Supplementary Note: Sequential mutation of a 64-residue minibinder against the RNA polymerase sigma subunit of Paenibacillus

Target, RNA polymerase subunit sigma from Paenibacillus (possibly a single domain of it): MKSDHVTVAISNAEIEWIIQQIKNGQQEPFRLLVKQYQRQIHVYCYHMLGDRQEAEDAVQDIFIKCYQNIDSYKESISFSAWLFKISYNHCINLLKKRNAWYKILNIYRWQQQVTTSNESDYNDLVGEMLGRLSSEDRNLVLMRVIDERSYEEIGQIMDCKPATARKKYERIKKRLRPLWSQQLEGTANET
Starting minibinder: MTRDELESAGLDFLFAAAVGNHKGASRILRRVLPEDKSDEELYRLFKENPEKALEEIKEKVRKQ

Predicted structure:
Amino acid sequence: MKSDHVTVAISNAEIEWIIQQIKNGQQEPFRLLVKQYQRQIHVYCYHMLGDRQEAEDAVQDIFIKCYQNIDSYKESISFSAWLFKISYNHCINLLKKRNAWYKILNIYRWQQQVTTSNESDYNDLVGEMLGRLSSEDRNLVLMRVIDERSYEEIGQIMDCKPATARKKYERIKKRLRPLWSQQLEGTANET
Amino acid sequence: MTRDELESAGLDFLFAAAVGNHKGASRILRRVLPEDKSDEELYRLFKENPEKALEEIKEKVRKQ
């Protein structure tokens, strides 16, 4: 049940009905899909790309691709999972075009300062953790936590067994645990 | 919960909070910190002071 964080949360059945209306030529209902998913896709793109402006541009391009390809969507997976497949492929293509040295420059910190001082410090930690991961591992983490997707669905998206996805996620968390534990011990000013 | 389970839940909480999955974050808090607080109080604790919520999870880990 996801009704509390969006007053515009719509059920899976309503999403599938909207898609059928779009496939029948009714363009207006597409805005309901954008409203439903825009925040989630923006958060996903921001954490995949590490740049606010690139994430905003990516969101626009992703929804254009979603609209252009909606006839190929099949209910064999959820619409959300299908949308995140498009999003992953788009972000990977952007990352391939980008110079790898941006991953070394801590660009996330500059962007947090622009968004105001009231943002939580844990967003900076999450940015550092995700920046240490490959794009594939970042995708797995984000798919798991943004929508609480089952490992069965993640396995369908990533073309692997659910147990494989579960093991990968647990290994990622074990790899990241020292950073989390160190931050929570409050020793950041010990240098 | 075991120490490993608490640490894993702490990372899940941290990620949920960062991506704005507030309901998921609160659900994790309820599992880790089964106290006299209502679900509404835990949700408000997370939204208003997520760093304090993280410190409470850390305290649970230390006790294991």

Sigma subunits direct bacterial RNA polymerase to promoters. The modelled site on this one is largely helical. A hydrophobic groove runs through target residues V126, M129, V141, V145 and L176, with Y122 and W180 nearby, and is bordered by the basic residues K173 and R177 and the acidic residues E148 and E170. In the starting design, binder helix 1 supplies most of the contacts: L14, F15 and V19 sit in or beside the groove, while D4, E7 and D12 face the basic residues. From helix 2, R27 pairs with target E148, and from helix 4, P50, I57 and K58 reach Y122, W180 and L184.

Every structure and every verdict below is computed; no binding has been measured. Each trial is compared with the parent sequence, the best design up to that point, and its mutations are kept only if the prediction improves.

1. The first trial is D12E/F46M/R62Q. According to the prediction, it makes the binder better at holding the target, and all three mutations enter the parent sequence. On helix 1, D12 hydrogen-bonds to target Y169 and forms a salt bridge with K173; E12 keeps both and also lies against K173. Q62, on helix 4, gains contact with L184, while residue 46 stays clear of the target. Glutamate's extra length at unchanged charge may help, though the trial does not separate it from the other changes.

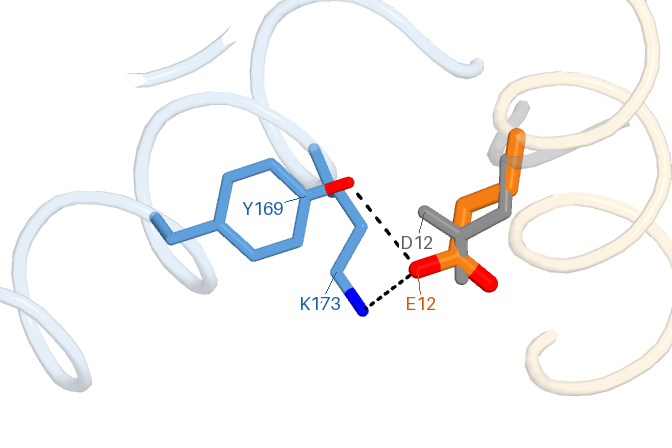
Close-up of D12E beside target residues Y169 and K173, with the old side chain gray, the new one orange and the target blue. The close-ups each come from a single predicted structure, whose polar contacts are dashed; the text goes by what most predictions agree on, which may be fewer bonds.

2. The second trial is L11T/F15W/K47R. Following these mutations, the binder is predicted to bind the target more tightly, and they join the parent sequence. On helix 1, L11 touches M129, K173, L176 and W180; T11 gives up that packing for a hydrogen bond to W180. W15 stays against M129, V141, V145 and L176, leaves V126 and L130, and reaches Y169, I172 and K173. Residue 47 makes no steady contact. One inference is that a polar residue suits position 11, where a hydrogen bond can replace lost packing.

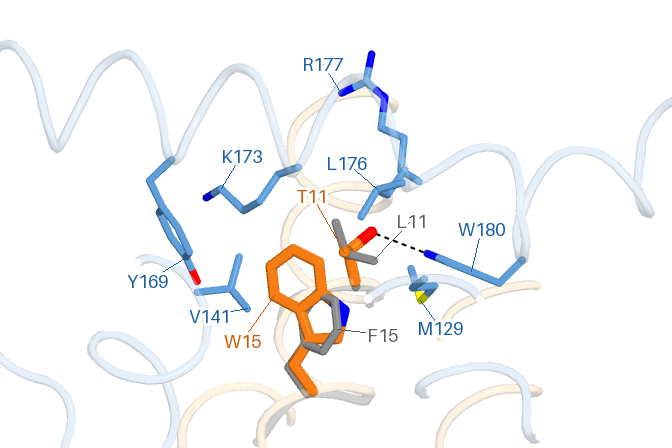
Close-up of F15W and L11T among target residues M129, V141, Y169, K173, L176, R177 and W180.

3. The third trial is D4N/S8D/G24L/E51N. In this variant, the binder's predicted hold on the target is stronger, and the four mutations are carried forward. N4 still touches R177 but loses the salt bridge D4 made there. D8 exchanges a hydrogen bond to K173 for packing against it and a salt bridge with R177, despite lying near the like-charged E170. On helix 2, L24 gains contact with V145 and E148; on helix 4, N51 hydrogen-bonds to the backbone of Y122. Plausibly, the negative charge at position 8 makes up for the one removed at position 4.

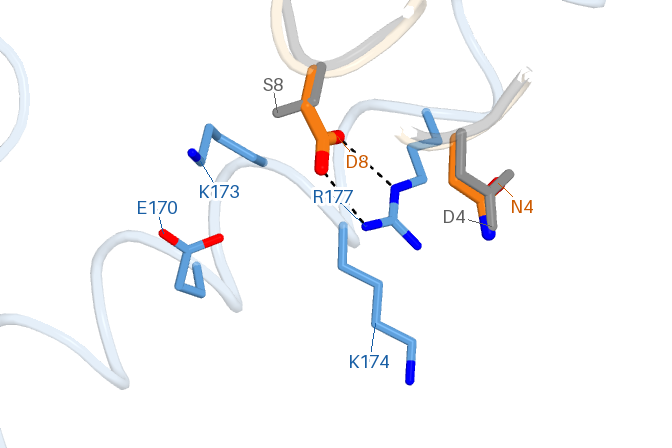
Close-up of S8D and D4N near target residues E170, K173, K174 and R177.

4. The fourth trial is E7M/K58R/V61I. There is reason to expect that it makes binding to the target neither clearly stronger nor weaker, so the parent sequence stands. On helix 1, M7 keeps the contacts of E7 with R177 and W180, including the backbone hydrogen bond to W180. On helix 4, R58 holds its hydrogen bond to Q183 and adds a salt bridge with D121 but leaves L184, and I61 shifts from L184 to W180. These gains and losses may simply offset one another.

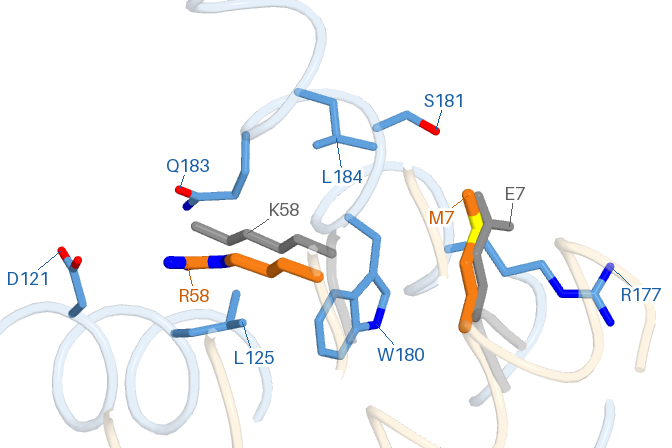
Close-up of K58R and E7M with target residues D121, L125, R177, W180, S181, Q183 and L184.

5. The fifth trial is R3M/K23F/R27K/I57T. The interface with the target after these mutations is predicted to be far less stable, and none is kept. Yet K27 retains the salt bridge of R27 with E148, and T57 still touches W180. R3 and K23 have only marginal contacts to lose, and L14 comes away from V126. The contacts do not account for so large a drop.

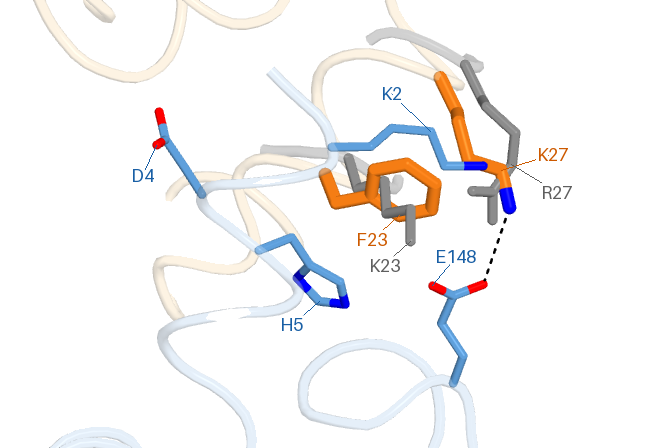
Close-up of R27K and K23F near target residues K2, D4, H5 and E148.

6. The sixth trial is G10K/R27Y/L54F. According to the prediction, it makes the binder much worse at holding the target, and the parent sequence is retained. K10, on helix 1, now lies against W180, where G10 made only slight contact. Y27 loses the salt bridge with E148. F54, on helix 4, keeps L125 and W180 and adds Y122, but N51 loses its hydrogen bond to Y122 and I57 its contact with W180. Added bulk at positions 10 and 54 may disturb the neighbouring contacts, though no single mutation can be blamed.

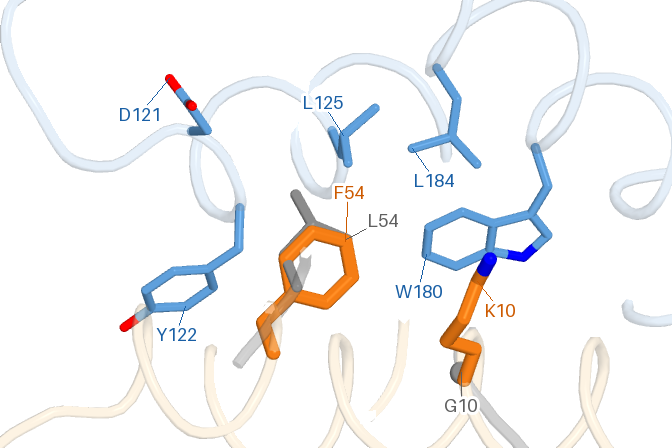
Close-up of L54F and G10K around target residues D121, Y122, L125, W180 and L184.

7. The seventh trial is E7W/K58M/V61M. Following these mutations, the binder is predicted to bind the target about as tightly as the parent sequence, which is unchanged. W7 keeps R177 and W180 and adds S181. M58 loses the contact and hydrogen bond of K58 with Q183, while M61 adds W180 to L184. I57 gives up W180. The larger nonpolar side chains may compensate for the lost polar contact.

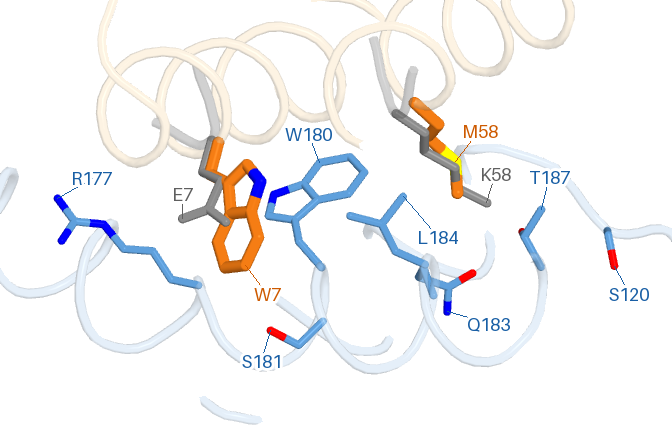
Close-up of E7W and K58M with target residues S120, R177, W180, S181, Q183, L184 and T187.

8. The eighth trial is E7M/L14I/L54M/K58L. In this variant, the binder's predicted hold on the target is about unchanged, and the mutations are not adopted. M7 and I14 reproduce the contacts of E7 and L14. M54 keeps L125 and W180 and adds D121 and Y122; L58 keeps its packing but not the hydrogen bond to Q183. Isoleucine and methionine are close to leucine in size and polarity, which fits the small effect.

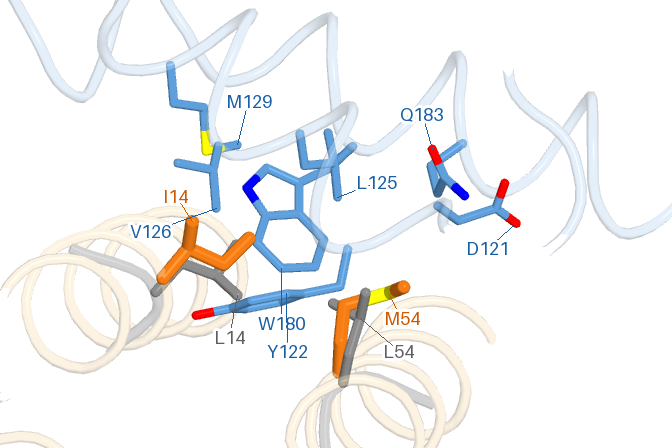
Close-up of L14I and L54M among target residues D121, Y122, L125, V126, M129, W180 and Q183.

9. The ninth trial is G10A/E12I/L14I/K58H. There is reason to expect that it makes binding to the target weaker, and the parent sequence stays. I12 loses both the hydrogen bond to Y169 and the salt bridge with K173, keeping only packing against K173. A10 gains W180, I14 keeps all the contacts of L14, and H58 retains only L184. An uncharged side chain cannot pair with K173, a likely but unisolated part of the loss.

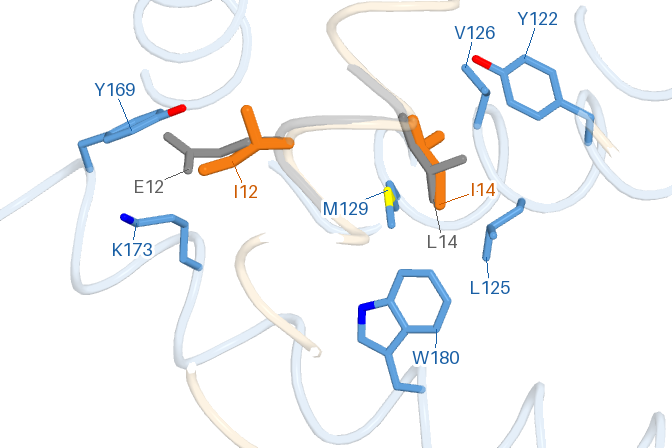
Close-up of L14I and E12I near target residues Y122, L125, V126, M129, Y169, K173 and W180.

10. The tenth trial is R3M/E12L/K23A. The interface with the target after these mutations is predicted to be far less stable, and they are discarded. L12 has only faint contact with V145 and Y169, so the polar links of E12 to Y169 and K173 disappear, and W15 also leaves K173. Losing the acid at position 12 is again a plausible contributor, but R3M and K23A came with it.

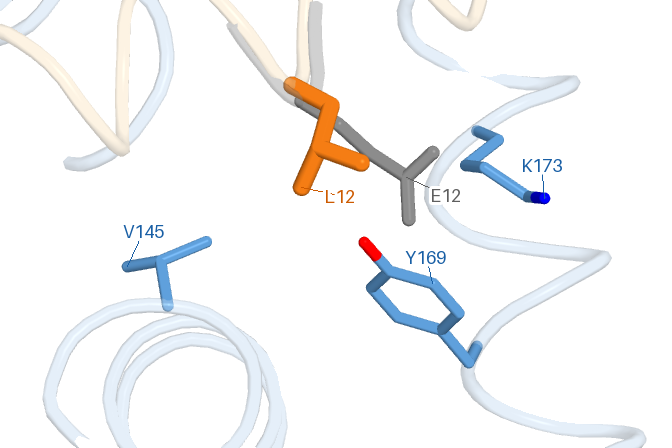
Close-up of E12L beside target residues V145, Y169 and K173.

11. The eleventh trial is A18F/L24K/L54G. According to the prediction, it makes the binder worse at holding the target, and the parent sequence is kept. F18 reaches Y108, V126 and L130, but the backbone hydrogen bonds of residue 18 to H47 and Y122 are lost. K24 keeps the contacts of L24, whereas G54 nearly loses W180 and leaves L125. A17, P50 and N51 all lose Y122. Glycine has no side chain to fill the space at position 54, which may add to the loss.

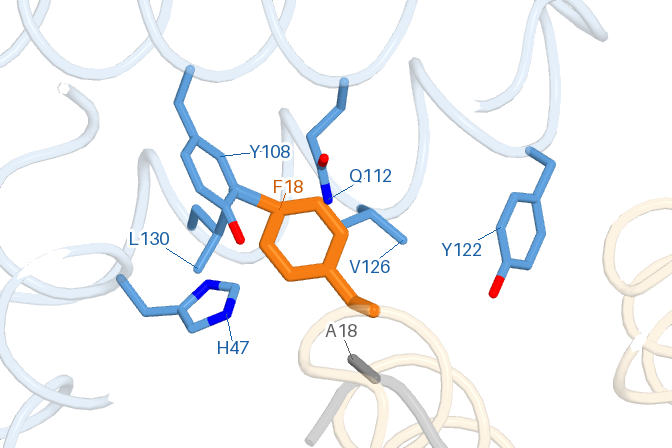
Close-up of A18F near target residues H47, Y108, Q112, Y122, V126 and L130.

12. The twelfth trial is N4E/A16F/R27K. Following these mutations, the binder is predicted to bind the target about as tightly as the parent sequence, which remains in place. E4 adds a salt bridge with R177, and F16 gains firmer contact with V145. Against that, K27 loses the salt bridge with E148, and L24 leaves V145. One opposite-charge pair is gained and another lost, which may explain the balance.

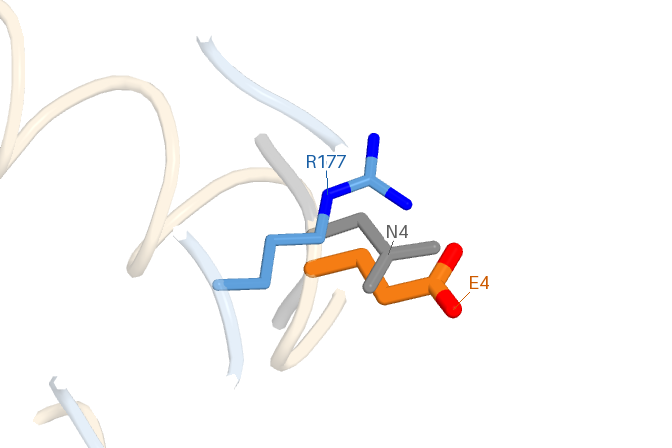
Close-up of N4E beside target residue R177.

13. The thirteenth trial is E7V/N21F/V61Y. In this variant, the binder's predicted hold on the target is much weaker, and nothing is carried forward. V7 keeps R177 and W180 and adds L184; Y61 adds packing and a hydrogen bond with E185. In the loop after helix 1, however, F21 replaces the hydrogen bonds of N21 to the backbone of V145 and I146 with packing against I146 and D147. Phenylalanine's side chain cannot make such bonds, a possible but unproven cause.

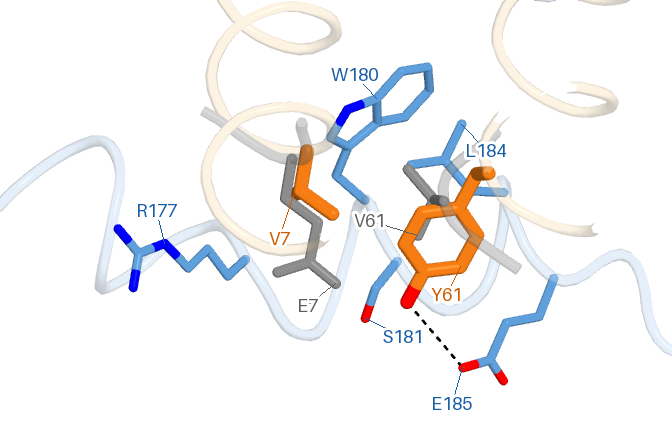
Close-up of E7V and V61Y with target residues R177, W180, S181, L184 and E185.

14. The fourteenth trial is D8S/T11I/E12D/N51D. There is reason to expect that it makes binding to the target weaker, and the parent sequence stands. S8 hydrogen-bonds to K173 but loses the salt bridge with R177. I11 packs against M129, K173, L176 and R177 without the hydrogen bond to W180. D12 keeps its polar links, and D51 bonds to S120 instead of the backbone of Y122. Uncharged serine cannot pair with R177, which may matter here, but the four changes are not separated.

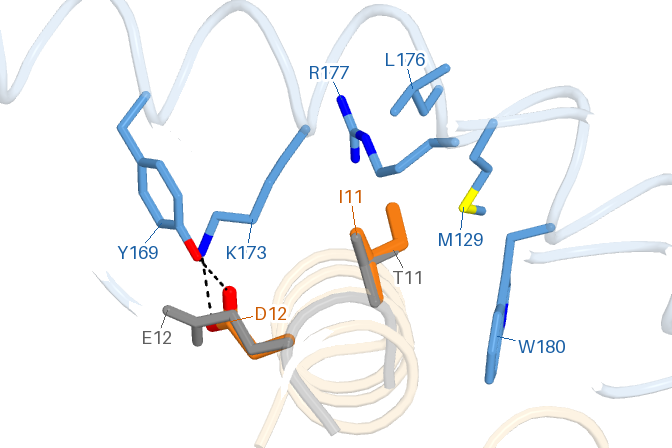
Close-up of T11I and E12D among target residues M129, Y169, K173, L176, R177 and W180.

15. The fifteenth trial is W15F/A18G/K23S. The interface with the target after these mutations is predicted to be about as stable as before, so the parent sequence is not replaced. F15 gives up Y169, I172 and K173 but regains M129 and keeps L130, V141, V145 and L176. G18 retains its backbone hydrogen bond to H47 and loses Y122 and V126. Phenylalanine is still large, aromatic and nonpolar, which probably suffices in the groove.

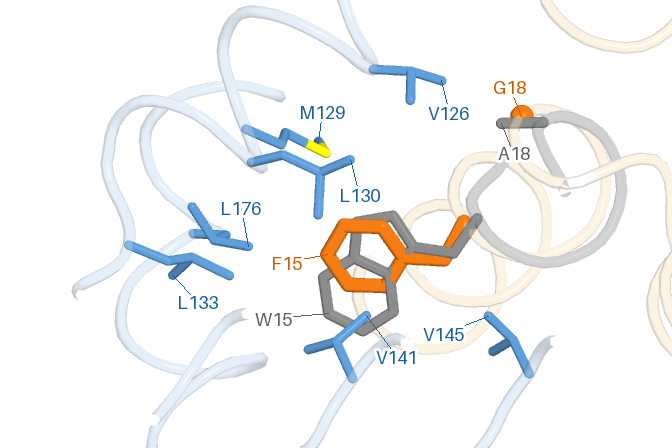
Close-up of W15F and A18G near target residues V126, M129, L130, L133, V141, V145 and L176.

The best design overall is therefore the one reached in the third trial, with ten mutations relative to the start. It is predicted to bind far better than the starting design.

Final minibinder: MTRNELEDAGTEFLWAAAVGNHKLASRILRRVLPEDKSDEELYRLMRENPNKALEEIKEKVQKQ

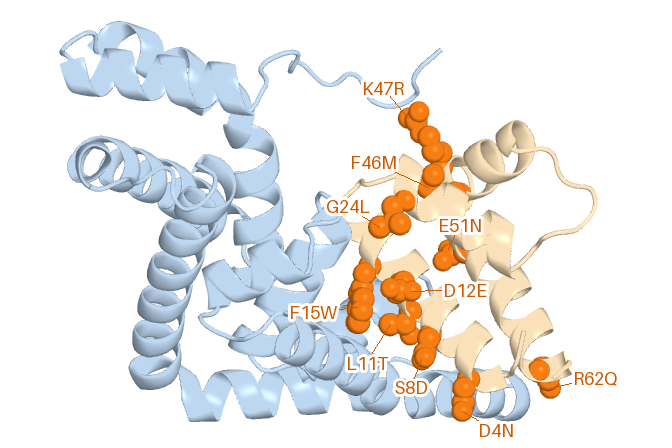
The whole final complex, with the target pale blue, the binder pale orange and the side chains that differ from the start shown as orange spheres.

What this target wants from a binder, as far as the predictions go, is a first helix that is nonpolar on the groove side and acidic toward K173 and R177. Position 15 favors a large aromatic residue, and tryptophan and phenylalanine appear nearly interchangeable there. Position 14 accepts leucine or isoleucine. Position 12 favors an acid: both trials that replaced it with a nonpolar residue lose ground, and glutamate is in the best design, though its edge over aspartate is not isolated. Aspartate at position 8 and threonine at position 11 also belong to the best design, but were tested only in groups.

Elsewhere the predictions are more permissive. Position 7 tolerates methionine or tryptophan, and position 58 tolerates arginine, methionine or leucine, so neither seems to need its original charge. Position 54 accepts leucine or methionine, while phenylalanine and glycine appear only in losing combinations. Position 27 can be lysine without evident cost in one trial. The predictions favor leaving G10, N21 and R3 alone: every trial that changed them did worse, although always alongside other mutations, and for R3 the contacts offer no clear reason. More generally, an added contact or salt bridge did not reliably improve the prediction, so new contacts are best weighed against those they displace.